The target is a bacterial DUF736 domain-containing protein.

Target sequence: MQIEHSYVRESTRDGVAYEGRVVNFDLDGAIILQPRAKRQDSSPDFTIGYLIQPRNGRSRWVDAGVAWLNDEREPDTIPGGKYLTLRFKLKSGDMTMFAFPQVDEDGALLPDWTLEMGKASAEQALDDHNPF

Starting binder: SFMDLPIEEQVRILREMRDRLRRALEEGDTSILLEGFRLARVAVLAAKKTGDEEFKELVKEIFEVLKRFEQ

Backbone model:
């Protein structure tokens, strides 16, 4: 199986904060993070759109979950001091990923953030709504 | 790693995380979600292996708090 790089970056598209691609055993496609209204400080900052590209018919963005932009509090180990937590709501179960900024050899921030997931697979992607 | 720790230490870590998550929820601090979700995932695996009911209840409490962040 060929595994491709997953990433997100800040977007220049109107109404889109971040854009990128997720490639793993559950997903292989484009994603966007769009701002949402927060009712509480703890509420998600974004909705996740996932692009469905059917062979016949028009491509569509579907609601795939929510995300938070988090400040790293301590220790100061994340470049730029911010990261994303993404909660994908899949039929196979919820999947959590994290996006971290990257730096080049000189310590300058790169535009692409690396998506990291806890060793996700259908069997390891635990359903947070049913922990057992 | 968490899975290699004695059950008493695992319980201590889970109780501490539960309490930290509850405070973070009230304060609107979402920076803890990284640690919270990472620990919750491993803790479910440990709970399935141990069969300890107190351990399982702690894991359920942690997931309940994490779900409240999504609201």
């Amino acid at each position: 199986m060929q595994i491709e790089h997953s990433y997100v970056r800040e977007s220049t598209r109107d109404g889109v904060a971040y854009e990128g691609r997720v490639v793993n055993f559950d997903l292989d496609g484009a994603i966007i993070l769009q701002p949402r209204a927060k009712r509480q400080d703890s509420s998600p900052d974004f909705t996740i759109g996932y692009l469905i590209q059917p062979r016949n018919g028009r491509s569509r963005w579907v609601d795939a979950g929510v995300a938070w932009l988090n400040d790293e509090r301590e220790p100061d180990t994340i470049p730029g001091g911010k990261y994303l937590t993404l909660r994908f709501k899949l039929k196979s179960g919820d999947m959590t990923m994290f996006a971290f900024p990257q730096v080049d050899e000189d310590g300058a921030l790169l535009p692409d953030w690396t998506l990291e997931m806890g060793k996700a697979s259908a069997e390891q992607a635990l359903d947070d709504h049913n922990p057992f | 790693s968490f899975m290699d720790l004695p059950i008493e230490e695992q319980v201590r870590i889970l109780r501490e995380m539960r309490d930290r998550l509850r405070r973070a929820l009230e304060e609107g601090d979402t920076s803890i979600l990284l640690e919270g979700f990472r620990l919750a995932r491993v803790a479910v695996l440990a709970a399935k292996k141990t069969g300890d009911e107190e351990f399982k209840e702690l894991v359920k409490e942690i997931f309940e708090v994490l779900k409240r962040f999504e609201q």

All structures here are computer models, and the effects on binding are predicted from them rather than measured.

Step 1 makes L33M+L45K+F63L in the starting binder. In helix 2, L33 rests against target W68 and L45 has no steady partner, while F63 in helix 3 grazes target P131. The variant ranks lower, so the start remains the working design. No reliable binding pose emerges, and the three effects cannot be separated.

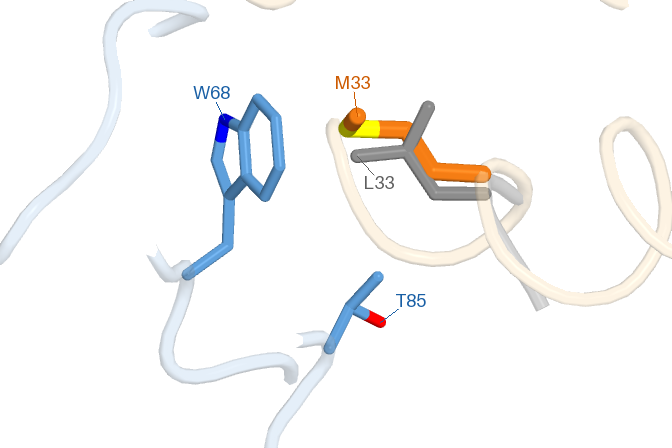
L33M is overlaid on the earlier pose, with the old side chain gray, the new one orange, and target W68 and T85 blue. These views use one predicted model apiece and draw its polar contacts as dashes; only those that persist from model to model count as bonds in the text.

Step 2 tries L33F+K48I+Q71N. L33 sits against target W68, K48 brushes target L126, and Q71 has a backbone hydrogen bond with target S43. This also ranks lower and cannot be placed with confidence. A rigid ring at binder position 33 may fit poorly beside the target's tryptophan.

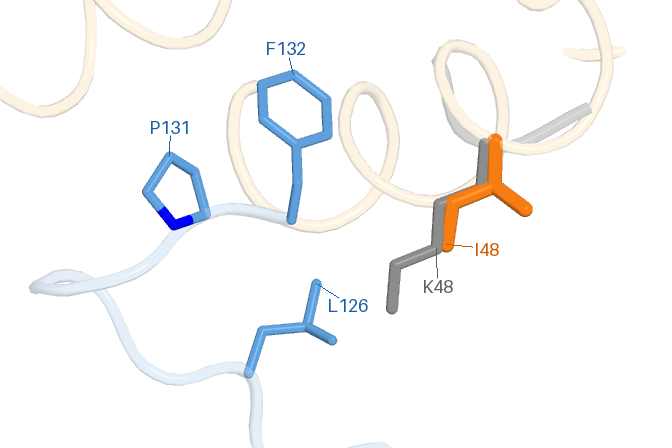
K48I is overlaid on the earlier pose near target L126, P131 and F132.

Step 3 is L34D+R38K+K60R. L34 nestles among target Y83, F98 and F100, R38 meets target F98 and pairs with E116, and K60 lies against target F132. The result ranks lower, with an uncertain pose. Burying aspartate's charge among aromatic rings is a likelier cause than the two conservative changes.

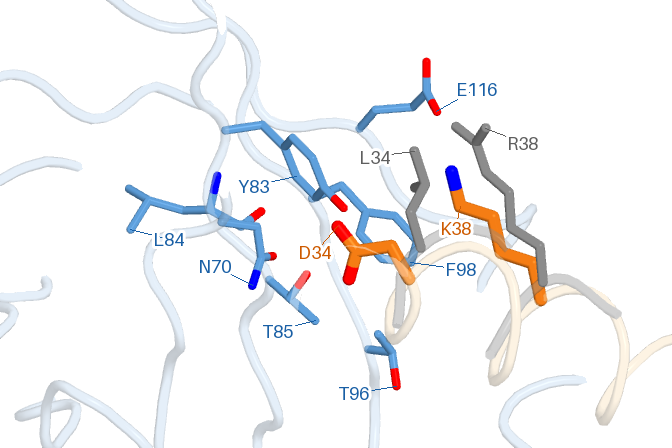
L34D+R38K is overlaid on the earlier pose near target Y83, F98 and E116.

Step 4 combines A40G+F63L+Q71D. A40 has no steady partner, F63 grazes target P131, and Q71 has its backbone bond with target S43. The variant ranks far higher and becomes the working design. Target F132 now packs against binder L63, F37, R41 and V44 and just reaches G40, while binder D71 keeps the backbone bond. Smaller residues at 40 and 63 may make room for that ring between the helices, though neither change is tested alone.

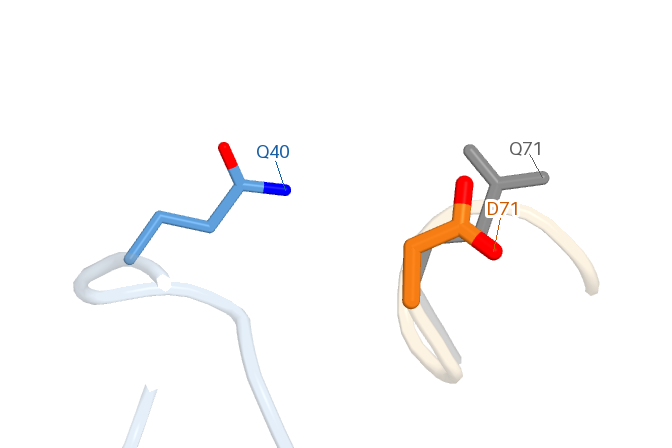
Q71D is shown with target Q40.

Step 5 applies L34I+V44A+L45G. L34 contacts the target's aromatic cluster, V44 lies on target P131 and F132, and L45 brushes target N130. It ranks far lower than the working design and has no dependable pose. Alanine offers F132 less surface, and isoleucine and glycine favor helices less than leucine does, so both packing and helix stability may suffer.

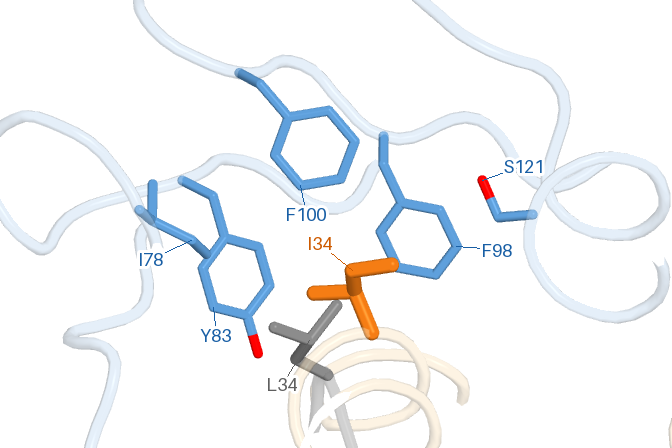
L34I is shown with target Y83, F98 and F100.

Step 6 makes L33V+F37V+R41K. L33 touches target W68, F37 spans target T85, R87, T96, F98 and F132, and R41 lies along target K119, N130 and F132. The combination ranks far lower, and its placement is unresolved. All three side chains shrink, so they may no longer reach their partners.

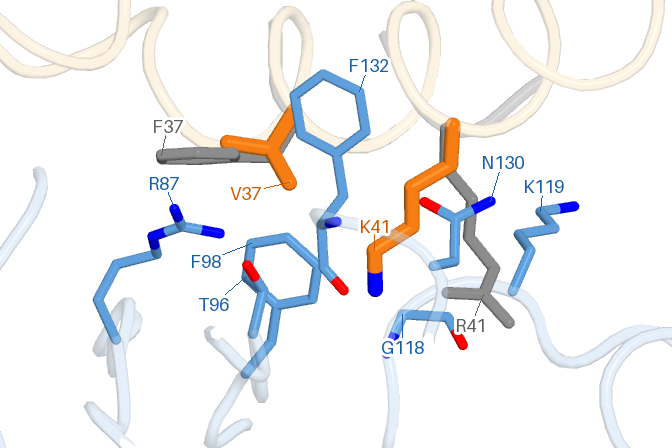
F37V+R41K is overlaid on the earlier pose near target R87, F98, N130 and F132.

In step 7, L33W+R41T+L63M replaces the leucine on target W68 and two residues flanking target F132. The variant ranks far lower, with no trustworthy pose. Tryptophan may be too bulky here, or threonine too short to stand in for arginine.

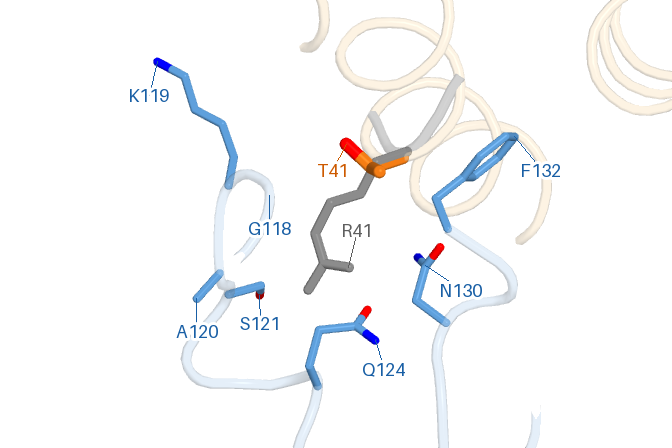
R41T is overlaid on the earlier pose near target K119, N130 and F132.

Step 8 is the single change E70R. Binder E70 rests on target W68 and forms salt bridges with target R87 and K89, though it is also near the target's acidic D94. Reversing the charge ranks far lower. The pose is uncertain, but arginine presumably turns two attractions into repulsions, outweighing any benefit near D94.

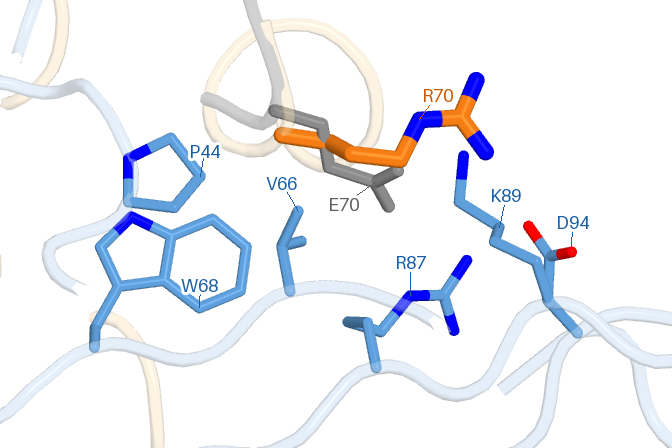
E70R is overlaid on the earlier pose near target W68, R87, K89 and D94.

Step 9 tries G28S+S31Y+L34V. Loop residue G28 skims target D41 and S42, S31 hydrogen-bonds with target R73 and Y83, and L34 sits in the aromatic cluster. This ranks far lower and yields no reliable pose. Tyrosine could crowd the serine's small polar site, while valine may fall short of the rings.

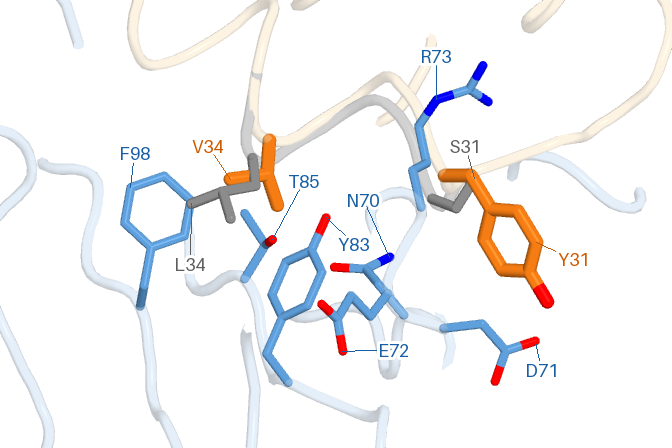
S31Y+L34V is overlaid on the earlier pose near target R73, Y83 and F98.

Step 10 introduces R20T+R41V+L63I. R20 in helix 1 is near the like-charged target R73, and R41 and L63 both contact target F132. The variant ranks far lower and cannot be placed reliably. Any relief of repulsion may be outweighed by putting beta-branched residues in the helices around F132.

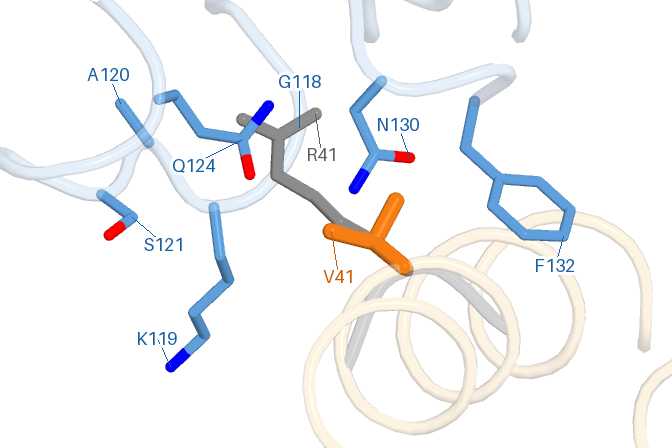
R41V is overlaid on the earlier pose near target K119, N130 and F132.

Step 11 makes L33M alone, at the contact with target W68. It ranks far higher and is carried forward. M33 keeps that contact, binder R41 gains backbone-mediated hydrogen bonds with target N130 and F132, and binder V44 reaches N130. Binder K67 also no longer sits close to the like-charged target K89. Flexible methionine may let the helices settle more comfortably. Its lower rank in step 1 probably reflects the accompanying changes or the earlier background.

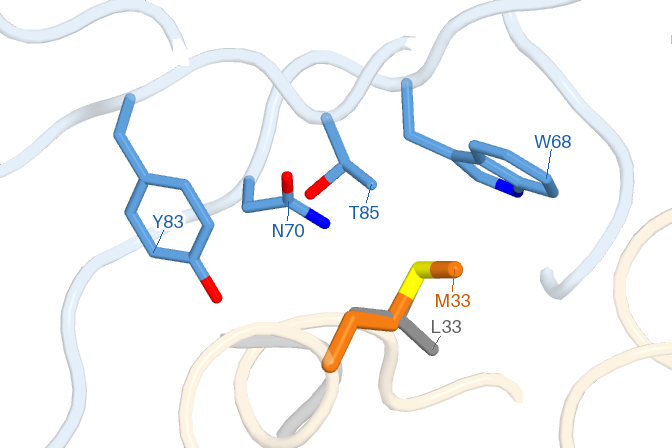
L33M is shown with target W68, N70, Y83 and T85.

Step 12, D29G, changes a loop residue that forms a salt bridge with target R73. The result ranks far lower, without a credible pose. Losing the charge pair is a plausible cause, and glycine may also loosen the entry to helix 2.

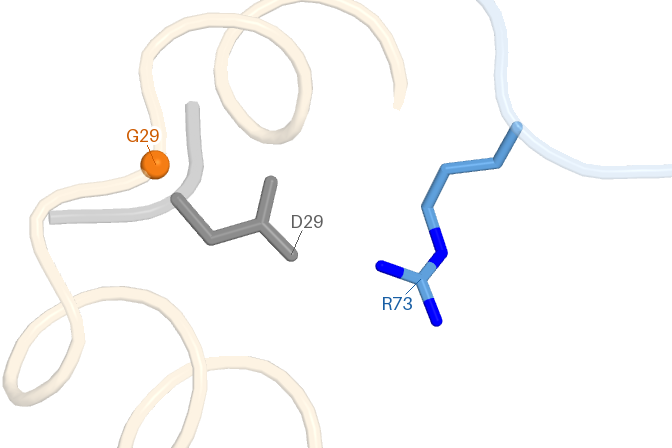
D29G is overlaid on the earlier pose beside target R73.

Step 13 combines F37H+V44N+L45Q. F37 spans the target's strands and F132, V44 lies on target N130, P131 and F132, and L45 meets target Q124. This more polar variant ranks higher and becomes the working design. H37 retains target R87, T96 and F98, N44 retains N130 and F132, and Q45 makes only glancing contacts. Binder M33 gains target T85, and binder K48 moves its salt bridge from target D127 to D128. Polar side chains may better suit this partly polar surface.

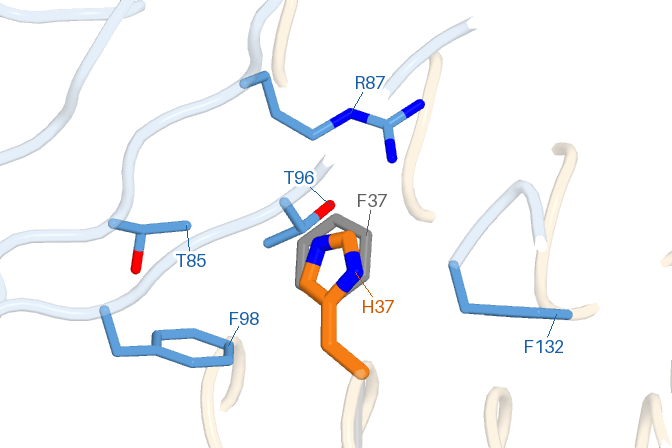
F37H is shown with target T85, R87, T96, F98 and F132.

Step 14 applies I32N+H37F+Q45R. I32 leans on target R73, H37 on target R87, T96 and F98, and Q45 skims target Q124, D128 and N130. It ranks far lower than the working design. With no dependable pose, the contacts cannot say which change is responsible.

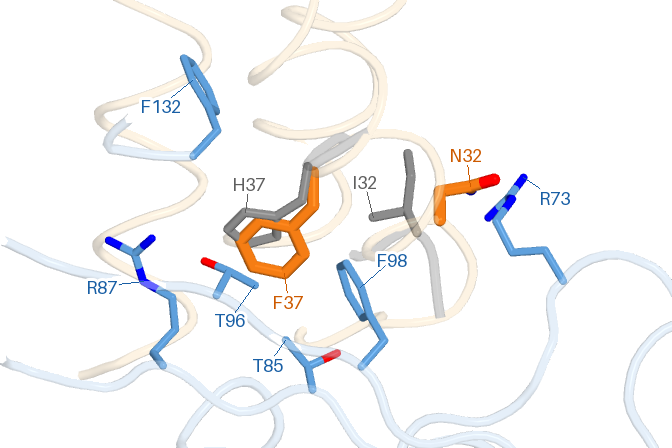
I32N+H37F is overlaid on the earlier pose near target R73, R87, T96 and F98.

Step 15 is D29S+I32K+R41A. D29 and I32 both engage target R73, while R41 hydrogen-bonds with target T96, N130 and F132. The variant ranks far lower, its placement uncertain. Trading a negative charge for a positive one near R73 is probably costly, and alanine cannot supply arginine's side-chain bonds.

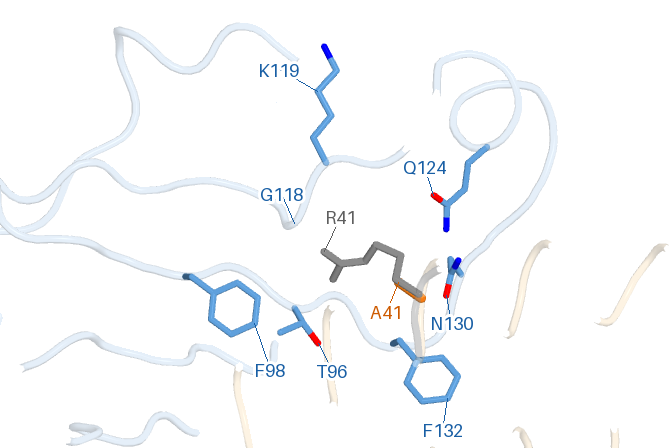
R41A is overlaid on the earlier pose near target T96, N130 and F132.

Step 16 isolates H37F, replacing the histidine on target R87, T96 and F98. Phenylalanine ranks far lower. The pose shifts, leaving F37 against target F98, S121 and A122. Binder M33 loses target T85, N44 loses target F132, and K48 loses its bridge to target D128. In this background, the smaller, polar ring appears to keep helix 2 seated.

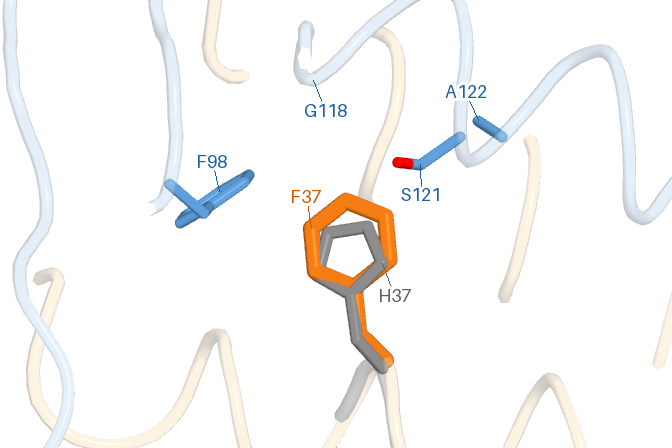
H37F is shown near target F98, S121 and A122, with the old binder overlaid on the new pose.

Step 17 restores three starting residues with M33L+H37F+N44V. M33 touches target W68 and T85, H37 the target's strands, and N44 target N130 and F132. The reversion ranks far lower. L33 keeps only W68, and although F37 and V44 both reach target F132, binder V59 and I62 lose it. Binder K48 returns to target D127, and binder K67 again approaches target K89. Poorer helix 3 packing and renewed repulsion may explain the drop.

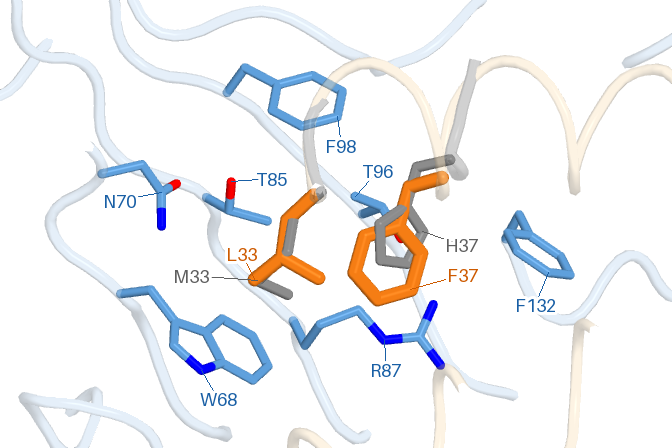
M33L+H37F is shown with target W68, T85, R87 and F132.

The best design comes from step 13, carries L33M+F37H+A40G+V44N+L45Q+F63L+Q71D, and ranks far higher than the start, with a confidently predicted interface.

Final binder: SFMDLPIEEQVRILREMRDRLRRALEEGDTSIMLEGHRLGRVANQAAKKTGDEEFKELVKEILEVLKRFED

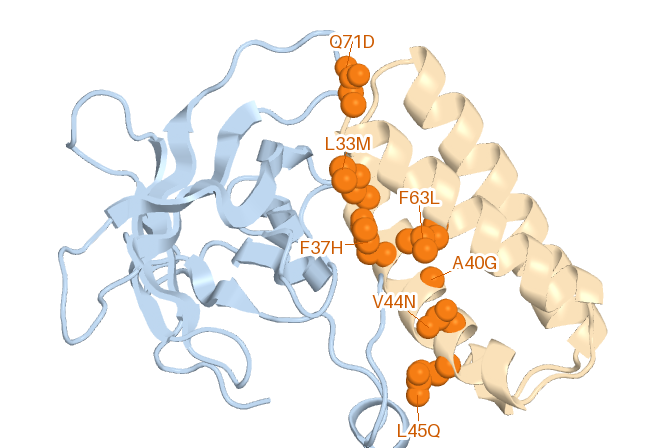
The final complex has the target in pale blue, the binder in pale orange, and side chains that differ from the start as orange spheres.

The predictions favor a binder that lays helix 2 across the target's strands and cradles target F132 between helices 2 and 3. On the strands, they favor flexible M33 against target W68 and T85, hydrophobic L34 among target Y83, F98 and F100, and compact, polar H37 beside target R87 and T96. Around F132, they favor binder G40 and L63 alongside nonpolar V59, I62 and L66, with long R41 and polar N44 also engaging target N130. Acidic binder residues should face the target's basic ones: D29 opposite R73, and E70 opposite R87 and K89.

Single changes support the choices at binder positions 29, 33, 37 and 70, while the rest rely on contacts and combined changes. The predictions argue against losing either acid or returning to L33 or F37 and, less directly, against shortening R41, putting a bulky residue at 31, or placing a charged or beta-branched one at 34.